Interviewer: Which surface of the target, a bacterial dCTP deaminase, does this 63-residue minibinder cover?

The target sequence is MVKSDKWIRNMALEYQMIEPFESDQIRAGISFGLSSYGYDFRLSDKFKIFHPDNSKIIDPKNFAIQNCFKDFEGNICEIPPHSYVLGQTLEYFRIPRNIITICYGKSTYARCGVMINVTPFEPEWEGHATIAIANTTSLPAKVYANEGIGQVIFLQASEECATSYADKKGKYQAQQHITLAKGKG

The starting binder is RNDPVIELFLAEHRRFYERLMRIVHQFVRESGDEEQRRVVRAIIQDVRDVFLDVMEQAKKGSQ

Modelled complex:
């Protein structure tokens, strides 16, 4: 069952599912806040800018090299051509046990060739989500902190899961900062 | 022609999109609630539009 704005508002206010929570759709800049069947989340002002070493290979399974990133904090992050940054959601999320999510980027960025990758928020996961933001173009691209970056849809499972993210003690549980990819753990 | 980093992101993005569409199409087929089907179809359309916009811009960026 796809959850409506009524359910999302109630869970955010009573259960702090989304913190901070914007109860309205804010349209100044790139829009964020509550929609009819989802929530438009914001980008925080903290980034890790990918700074590649030409001798290295990107391997998602073993990519935990902190030396490849430069920390940046600001309201506007510039992504070099054909590169990416890591950001995080402004909001802290607390996902109920019976809820799975679908996350995707806002069309505003997609139309500029800026790809937003956010993994689904799992049942009973909490934290700030890490966002990979890729510039697929031959021009520098800007991303705006404190404005919309992506959106999340909440789906109620027909049964509660036997084992949640919290039950597994998942490696990204209660994530406070941008987290680089972790190996087994 | 895309950078190796961007090619990796595009491949992951395409894989995610294909899996999501399979799951959501199955949900629509199996749902008995017409209103839920309408809402999910609107979400599918929005996700597809976002995916296609990224892919189109990436082609321009490879030039």
């Amino acid at each position: 069952m796809v959850k409506s704005d009524k359910w999302i508002r109630n869970m955010a206010l009573e259960y702090q599912m989304i913190e901070p929570f914007e109860s309205d759709q804010i349209r100044a800049g790139i829009s964020f806040g509550l929609s009819s069947y989802g929530y438009d989340f914001r980008l925080s002002d903290k980034f890790k800018i990918f700074h590649p070493d030409n001798s290295k290979i990107i391997d998602p399974k073993n990519f935990a090299i902190q030396n490849c990133f430069k920390d940046f904090e600001g309201n506007i992050c510039e992504i070099p051509p054909h590169s990416y940054v890591l950001g995080q959601t402004l909001e802290y999320f607390r996902i109920p046990r019976n809820i799975i999510t679908i996350c995707y980027g806002k069309s505003t960025y997609a139309r500029c060739g800026v790809m937003i990758n956010v993994t689904p928020f799992e049942p009973e996961w909490e934290g700030h989500a890490t966002i990979a933001i890729a510039n697929t173009t031959s021009l520098p691209a800007k991303v705006y902190a404190n404005e919309g970056i992506g959106q999340v849809i909440f789906l109620q499972a027909s049964e509660e899961c036997a084992t949640s993210y919290a039950d597994k003690k998942g490696k990204y549980q209660a994530q406070q900062h941008i987290t680089l990819a972790k190996g087994k753990g | 022609r895309n950078d190796p980093v961007i090619e990796l992101f595009l491949a992951e993005h395409r894989r995610f999109y294909e899996r999501l569409m399979r799951i959501v199409h199955q949900f629509v087929r199996e749902s008995g609630d017409e209103e839920q089907r309408r809402v999910v179809r609107a979400i599918i359309q929005d996700v597809r539009d976002v995916f296609l916009d990224v892919m189109e811009q990436a082609k321009k960026g490879s030039q």

Designer: Its two helices lie across several strands, their neighboring loops and a short helix. The structures and binding effects here are all computed, and none of these binders has been made or measured.

Interviewer: With the starting binder as the template, what do V5A and A58K do?

Designer: Predicted affinity falls sharply. In the template, V5 rests against target F50 and Y84, and A58 against target T136. The variant has no reliable pose, and either replacement could be responsible.

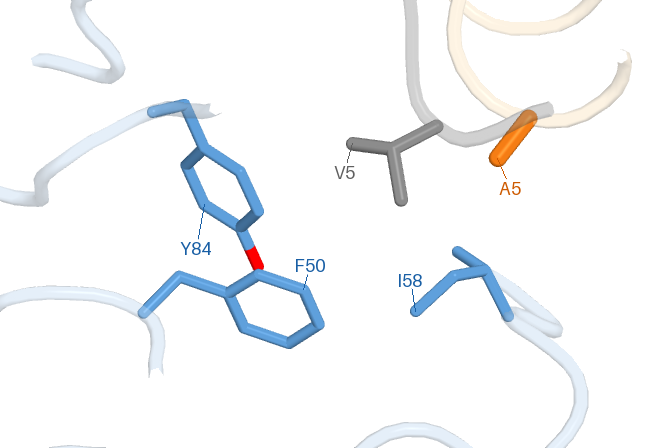
V5A, overlaid on the template's pose near target F50, I58 and Y84, with the old side chain gray, the new one orange and target residues blue. Throughout, dashed lines are the polar contacts of just the one model drawn; the text counts only contacts that most of the models share.

Interviewer: And I6W with V47L?

Designer: That is a predicted loss. I6 normally meets target H82, S83 and T136, while V47 meets target Y104. The larger side chains may crowd these sites, but their placement is uncertain.

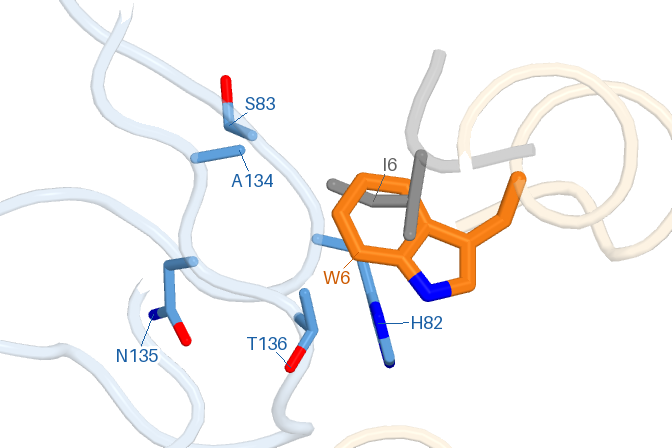
I6W beside target H82, S83 and T136.

Interviewer: What about F9L and F16L, in the first helix?

Designer: Predicted affinity rises greatly, and this becomes the template. L9 keeps the ring's contact with target Y84, gives up M115, A132 and A134, and hydrogen-bonds through its backbone to target N117. Position 16 shifts from target P120 to N117 and T119. Binder H13, R19 and I23 also gain contacts, so the smaller pair may let the helix settle closer.

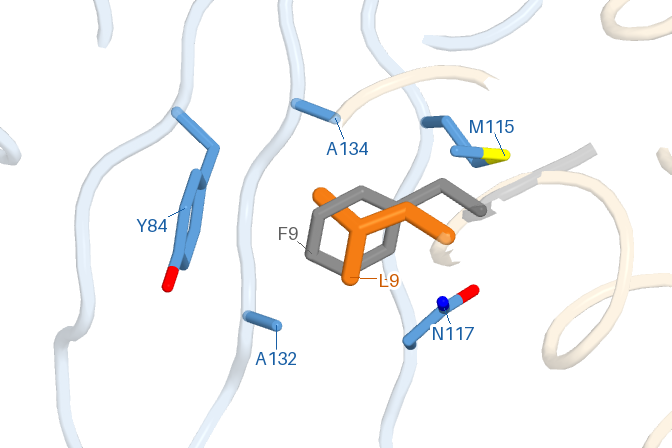
F9L among target Y84, M115 and N117.

Interviewer: How does H13Y with F27R fare?

Designer: It brings a large predicted loss. H13 lies against target M115 and hydrogen-bonds to N117, while F27 only grazes target M1 and Q156. Without a dependable pose for the variant, the cause stays open.

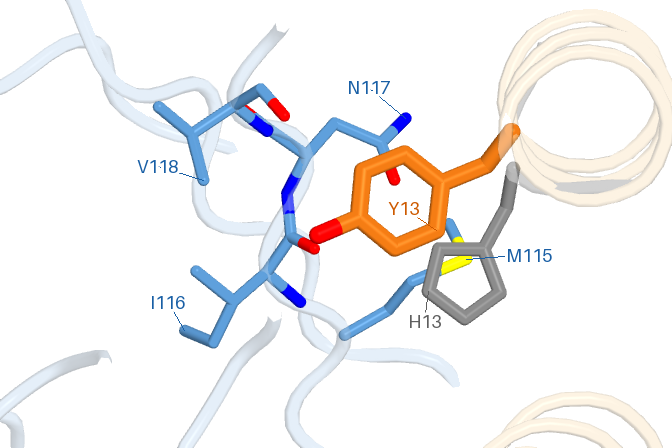
H13Y, overlaid on the template's pose, near target M115 and N117.

Interviewer: Suppose L9I is paired with D46G?

Designer: Predicted affinity falls steeply, and the variant cannot be placed with confidence. Glycine removes the side chain that hydrogen-bonds to target Y104 and may loosen the second helix. Isoleucine could also fit target Y84 differently from leucine.

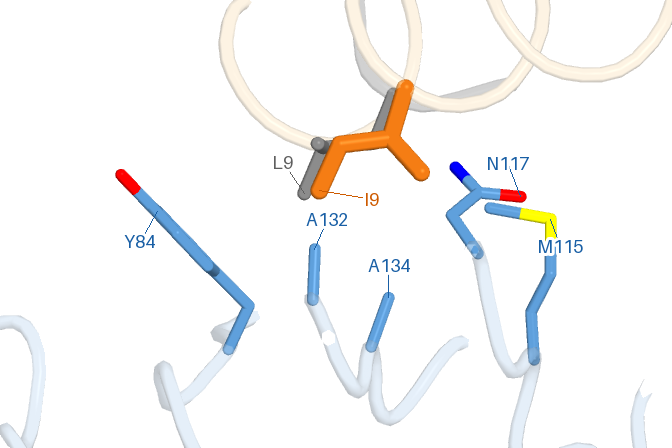
L9I near target Y84, M115 and N117.

Interviewer: What comes of H13Q and Q36V?

Designer: A large predicted loss, with no trustworthy pose. Both original residues make hydrogen bonds, H13 to target N117 and Q36 to the backbone of target V2. Valine's side chain cannot form one, and glutamine may not reproduce histidine's geometry.

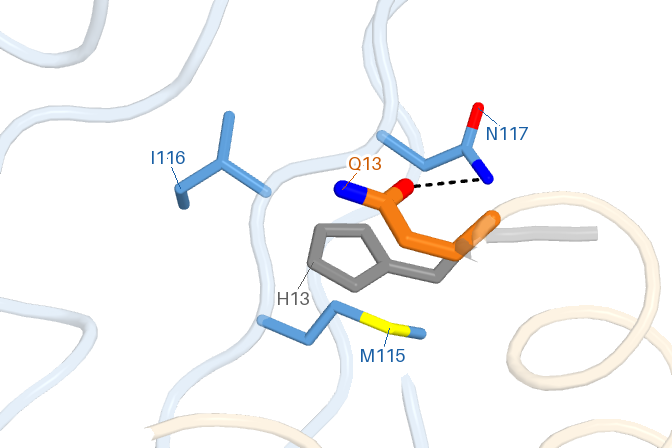
H13Q beside target M115, I116 and N117.

Interviewer: And F27I together with V50A?

Designer: Predicted affinity falls a long way. I27 finds target L155, but A50 leaves target Y104 and S107 and only brushes A110. Binder D46 also loses its hold on Y104, hydrogen bond included. Poorer coverage of that tyrosine is a plausible cause.

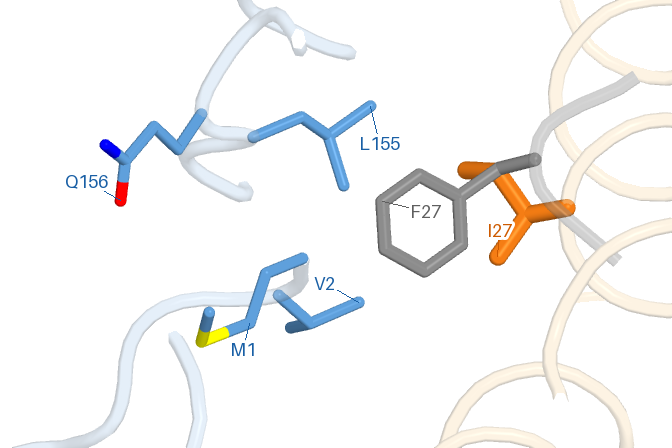
F27I near target M1, L155 and Q156.

Interviewer: At the binder's N-terminus, what do R1S and D3W do?

Designer: They give a predicted gain, and both enter the template. D3 hardly reaches target H82, whereas W3 lies against H82 and T136, perhaps because its broad ring can span them. R1 has no steady contact and S1 just skims H82. Binder I43 loses target V2, and neither replacement can be credited alone.

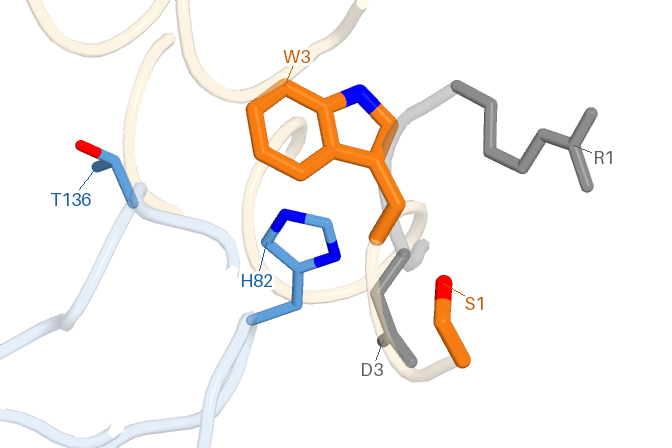
D3W and R1S with target H82 and T136.

Interviewer: How about L10V with R19M?

Designer: The predicted loss is large. V10 still touches target M115, but M19 lacks the arginine's contact with target P120, and binder W3 comes off target T136. Those losses may outweigh the return of binder I43 to target V2.

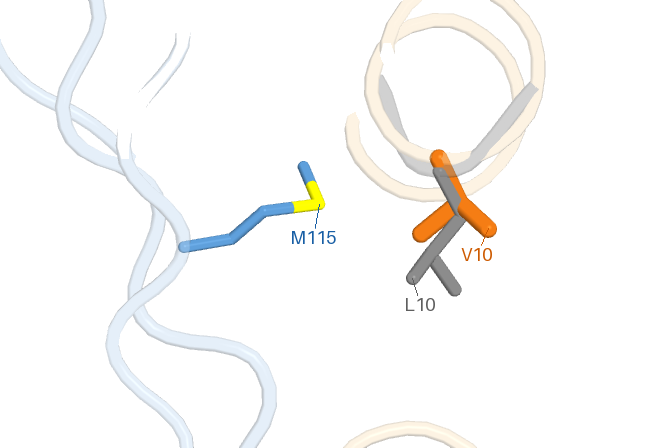
L10V beside target M115.

Interviewer: What if H13Y comes with V47F?

Designer: Predicted affinity is about unchanged, so the template stays. Y13 still contacts target M115 and N117 but lacks histidine's hydrogen bonds, while F47 adds target I102 to its contact with Y104. New packing may offset lost bonds. Since tyrosine can be tolerated, F27R becomes the likelier culprit in the earlier pairing.

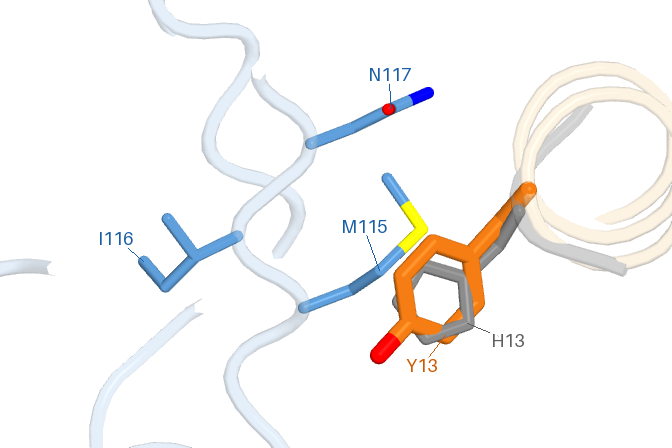
H13Y with target M115, I116 and N117.

Interviewer: In the second helix, what about D46V and V54M?

Designer: Predicted affinity falls heavily, and the pose is uncertain. Valine cannot keep the aspartate's hydrogen bond to target Y104, and methionine may be too long for V54's place against target A110 and M115.

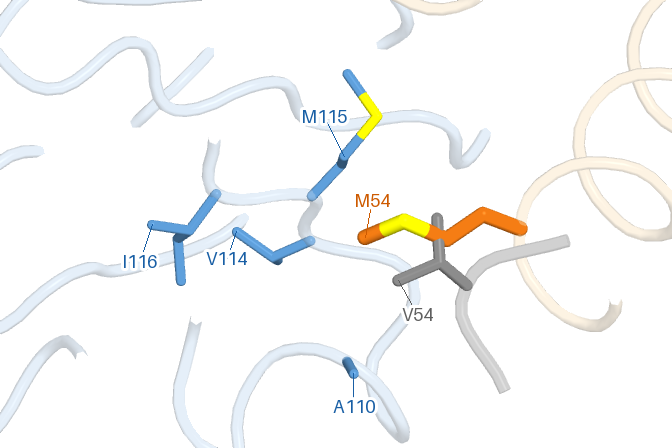
V54M near target A110, V114 and M115.

Interviewer: And R19Q with V54F?

Designer: That variant shows a large predicted loss. Q19 trades target P120 for Y172. F54 reaches more of the target, adding G113, V114 and T136, but binder W3 loses T136, binder D53 loses A110, and binder Q57 loses its hydrogen bond to target R111. The ring may gain its contacts at its neighbors' expense.

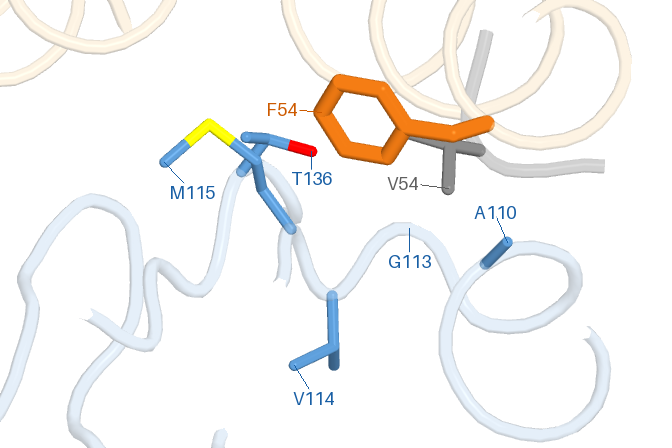
V54F among target A110, G113, M115 and T136.

Interviewer: What happens with D46I and V54L?

Designer: Predicted affinity falls sharply, with no reliable pose. Isoleucine cannot hydrogen-bond to target Y104, and leucine adds bulk by target A110 and M115. Each variant lacking D46 fares badly, though always with a second replacement present.

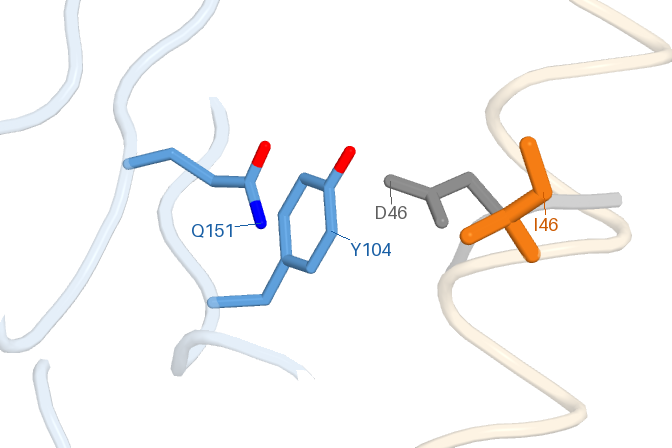
D46I, overlaid on the template's pose, near target Y104 and Q151.

Interviewer: How do V5Y and F27K compare with the template?

Designer: They produce a large predicted loss, and their placement is unresolved. Tyrosine may overfill the space by target F50 and Y84, while lysine puts a charge where F27 now meets the nonpolar target residues M1 and L155.

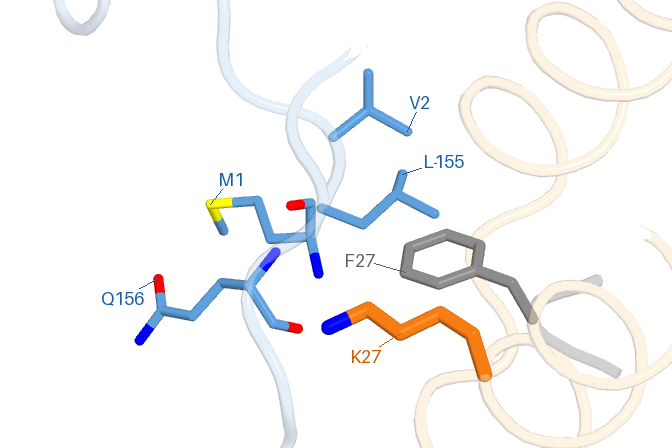
F27K, overlaid on the template's pose, near target M1 and L155.

Interviewer: What does L20N do on its own?

Designer: Predicted affinity rises, and N20 joins the template. It keeps leucine's contact with target I102 and adds a hydrogen bond to the backbone of target C103. Binder I23 gains target I100, though a few other contacts slip away. The amide probably helps by pairing with a backbone group on that strand, which leucine cannot do.

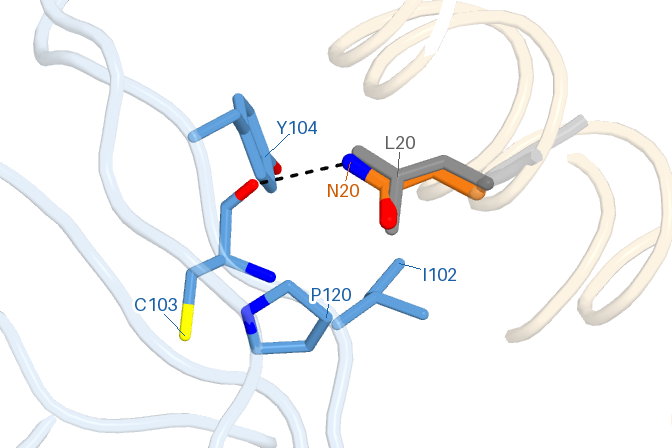
L20N beside target I102, C103 and Y104.

Interviewer: And N20I combined with V54F?

Designer: A predicted loss follows. I20 touches target I102 but lacks the bond to C103. F54 again spreads onto target T136 as binder W3 leaves it, so both replacements may contribute.

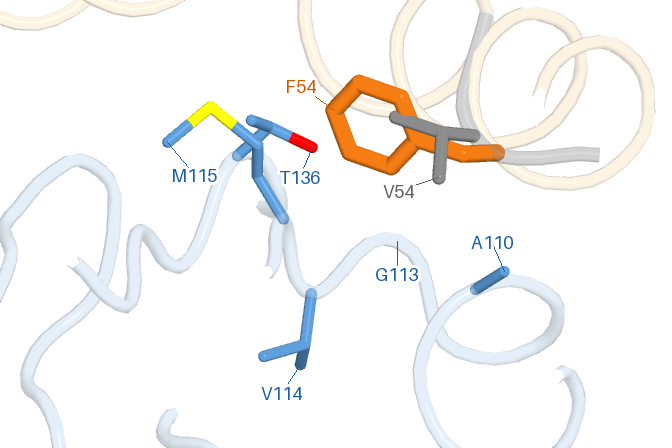
V54F with target A110, V114, M115 and T136.

Interviewer: What about N2Q?

Designer: Predicted affinity holds about level, and the template keeps N2. The asparagine rests on target F50, while glutamine lightly brushes target F50, P52, H82 and S83. Either amide seems acceptable in this loop.

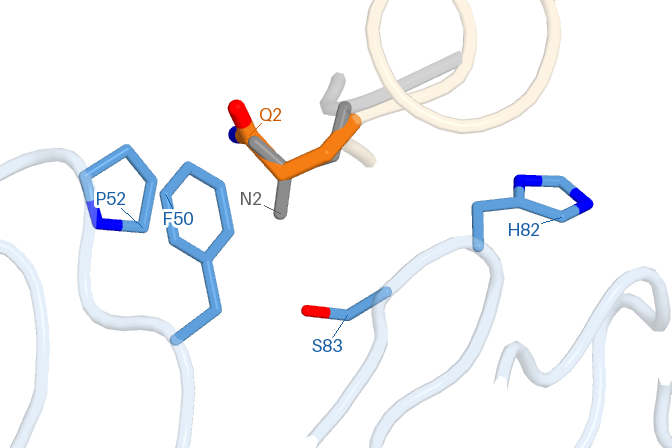
N2Q near target F50, P52, H82 and S83.

Interviewer: And R19W?

Designer: There is little predicted change, so R19 stays. Tryptophan gives up a hydrogen bond to the backbone of target T101 but still covers target P120. Methionine and glutamine both lose P120 in their variants, which hints that this contact matters more than the charge.

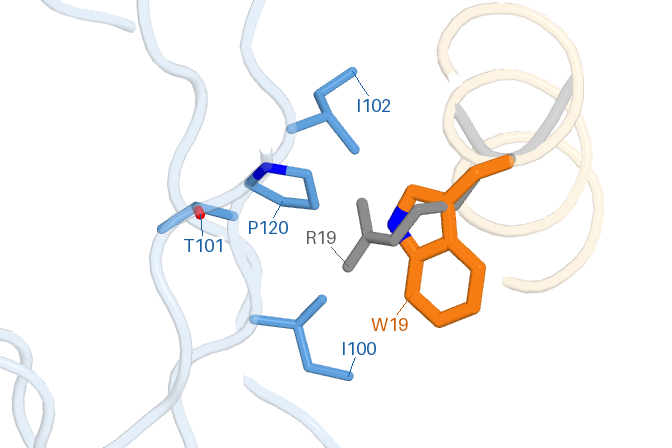
R19W beside target T101, I102 and P120.

Interviewer: Which design comes out best overall?

Designer: The one carrying R1S, D3W, F9L, F16L and L20N, with a large predicted gain over the start and a confidently modelled interface.

Its sequence is SNWPVIELLLAEHRRLYERNMRIVHQFVRESGDEEQRRVVRAIIQDVRDVFLDVMEQAKKGSQ

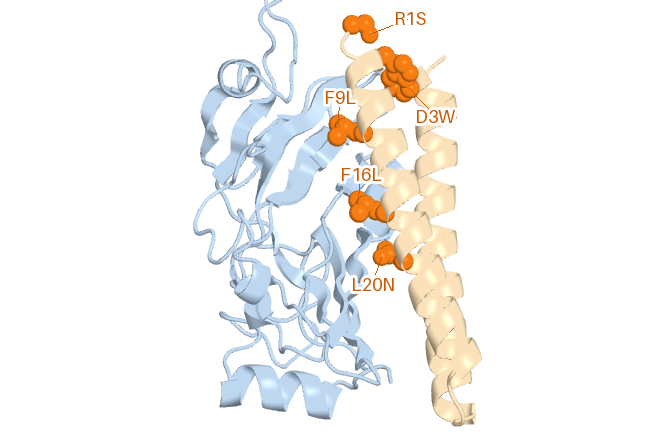
The final complex, with the target pale blue, the binder pale orange and side chains that differ from the start as orange spheres.

Interviewer: So what does this target want from a binder?

Designer: On the first helix, the predictions favor tryptophan at 3 against target H82 and T136, modest nonpolar side chains at 5 and 6, and leucines rather than phenylalanines at 9 and 16. They favor histidine at 13 by target N117, a side chain at 19 that reaches target P120, and a nonpolar ring at 27. The cleanest evidence supports asparagine at 20, bonding to the backbone of target C103.

On the second helix, they favor keeping the hydrogen bonds from Q36, D46 and Q57 to target V2, Y104 and R111 respectively, with compact valines at 50 and 54. They argue against positive charge at 27, removing D46, shrinking V50 or enlarging V54, although each of those warnings rests on paired replacements.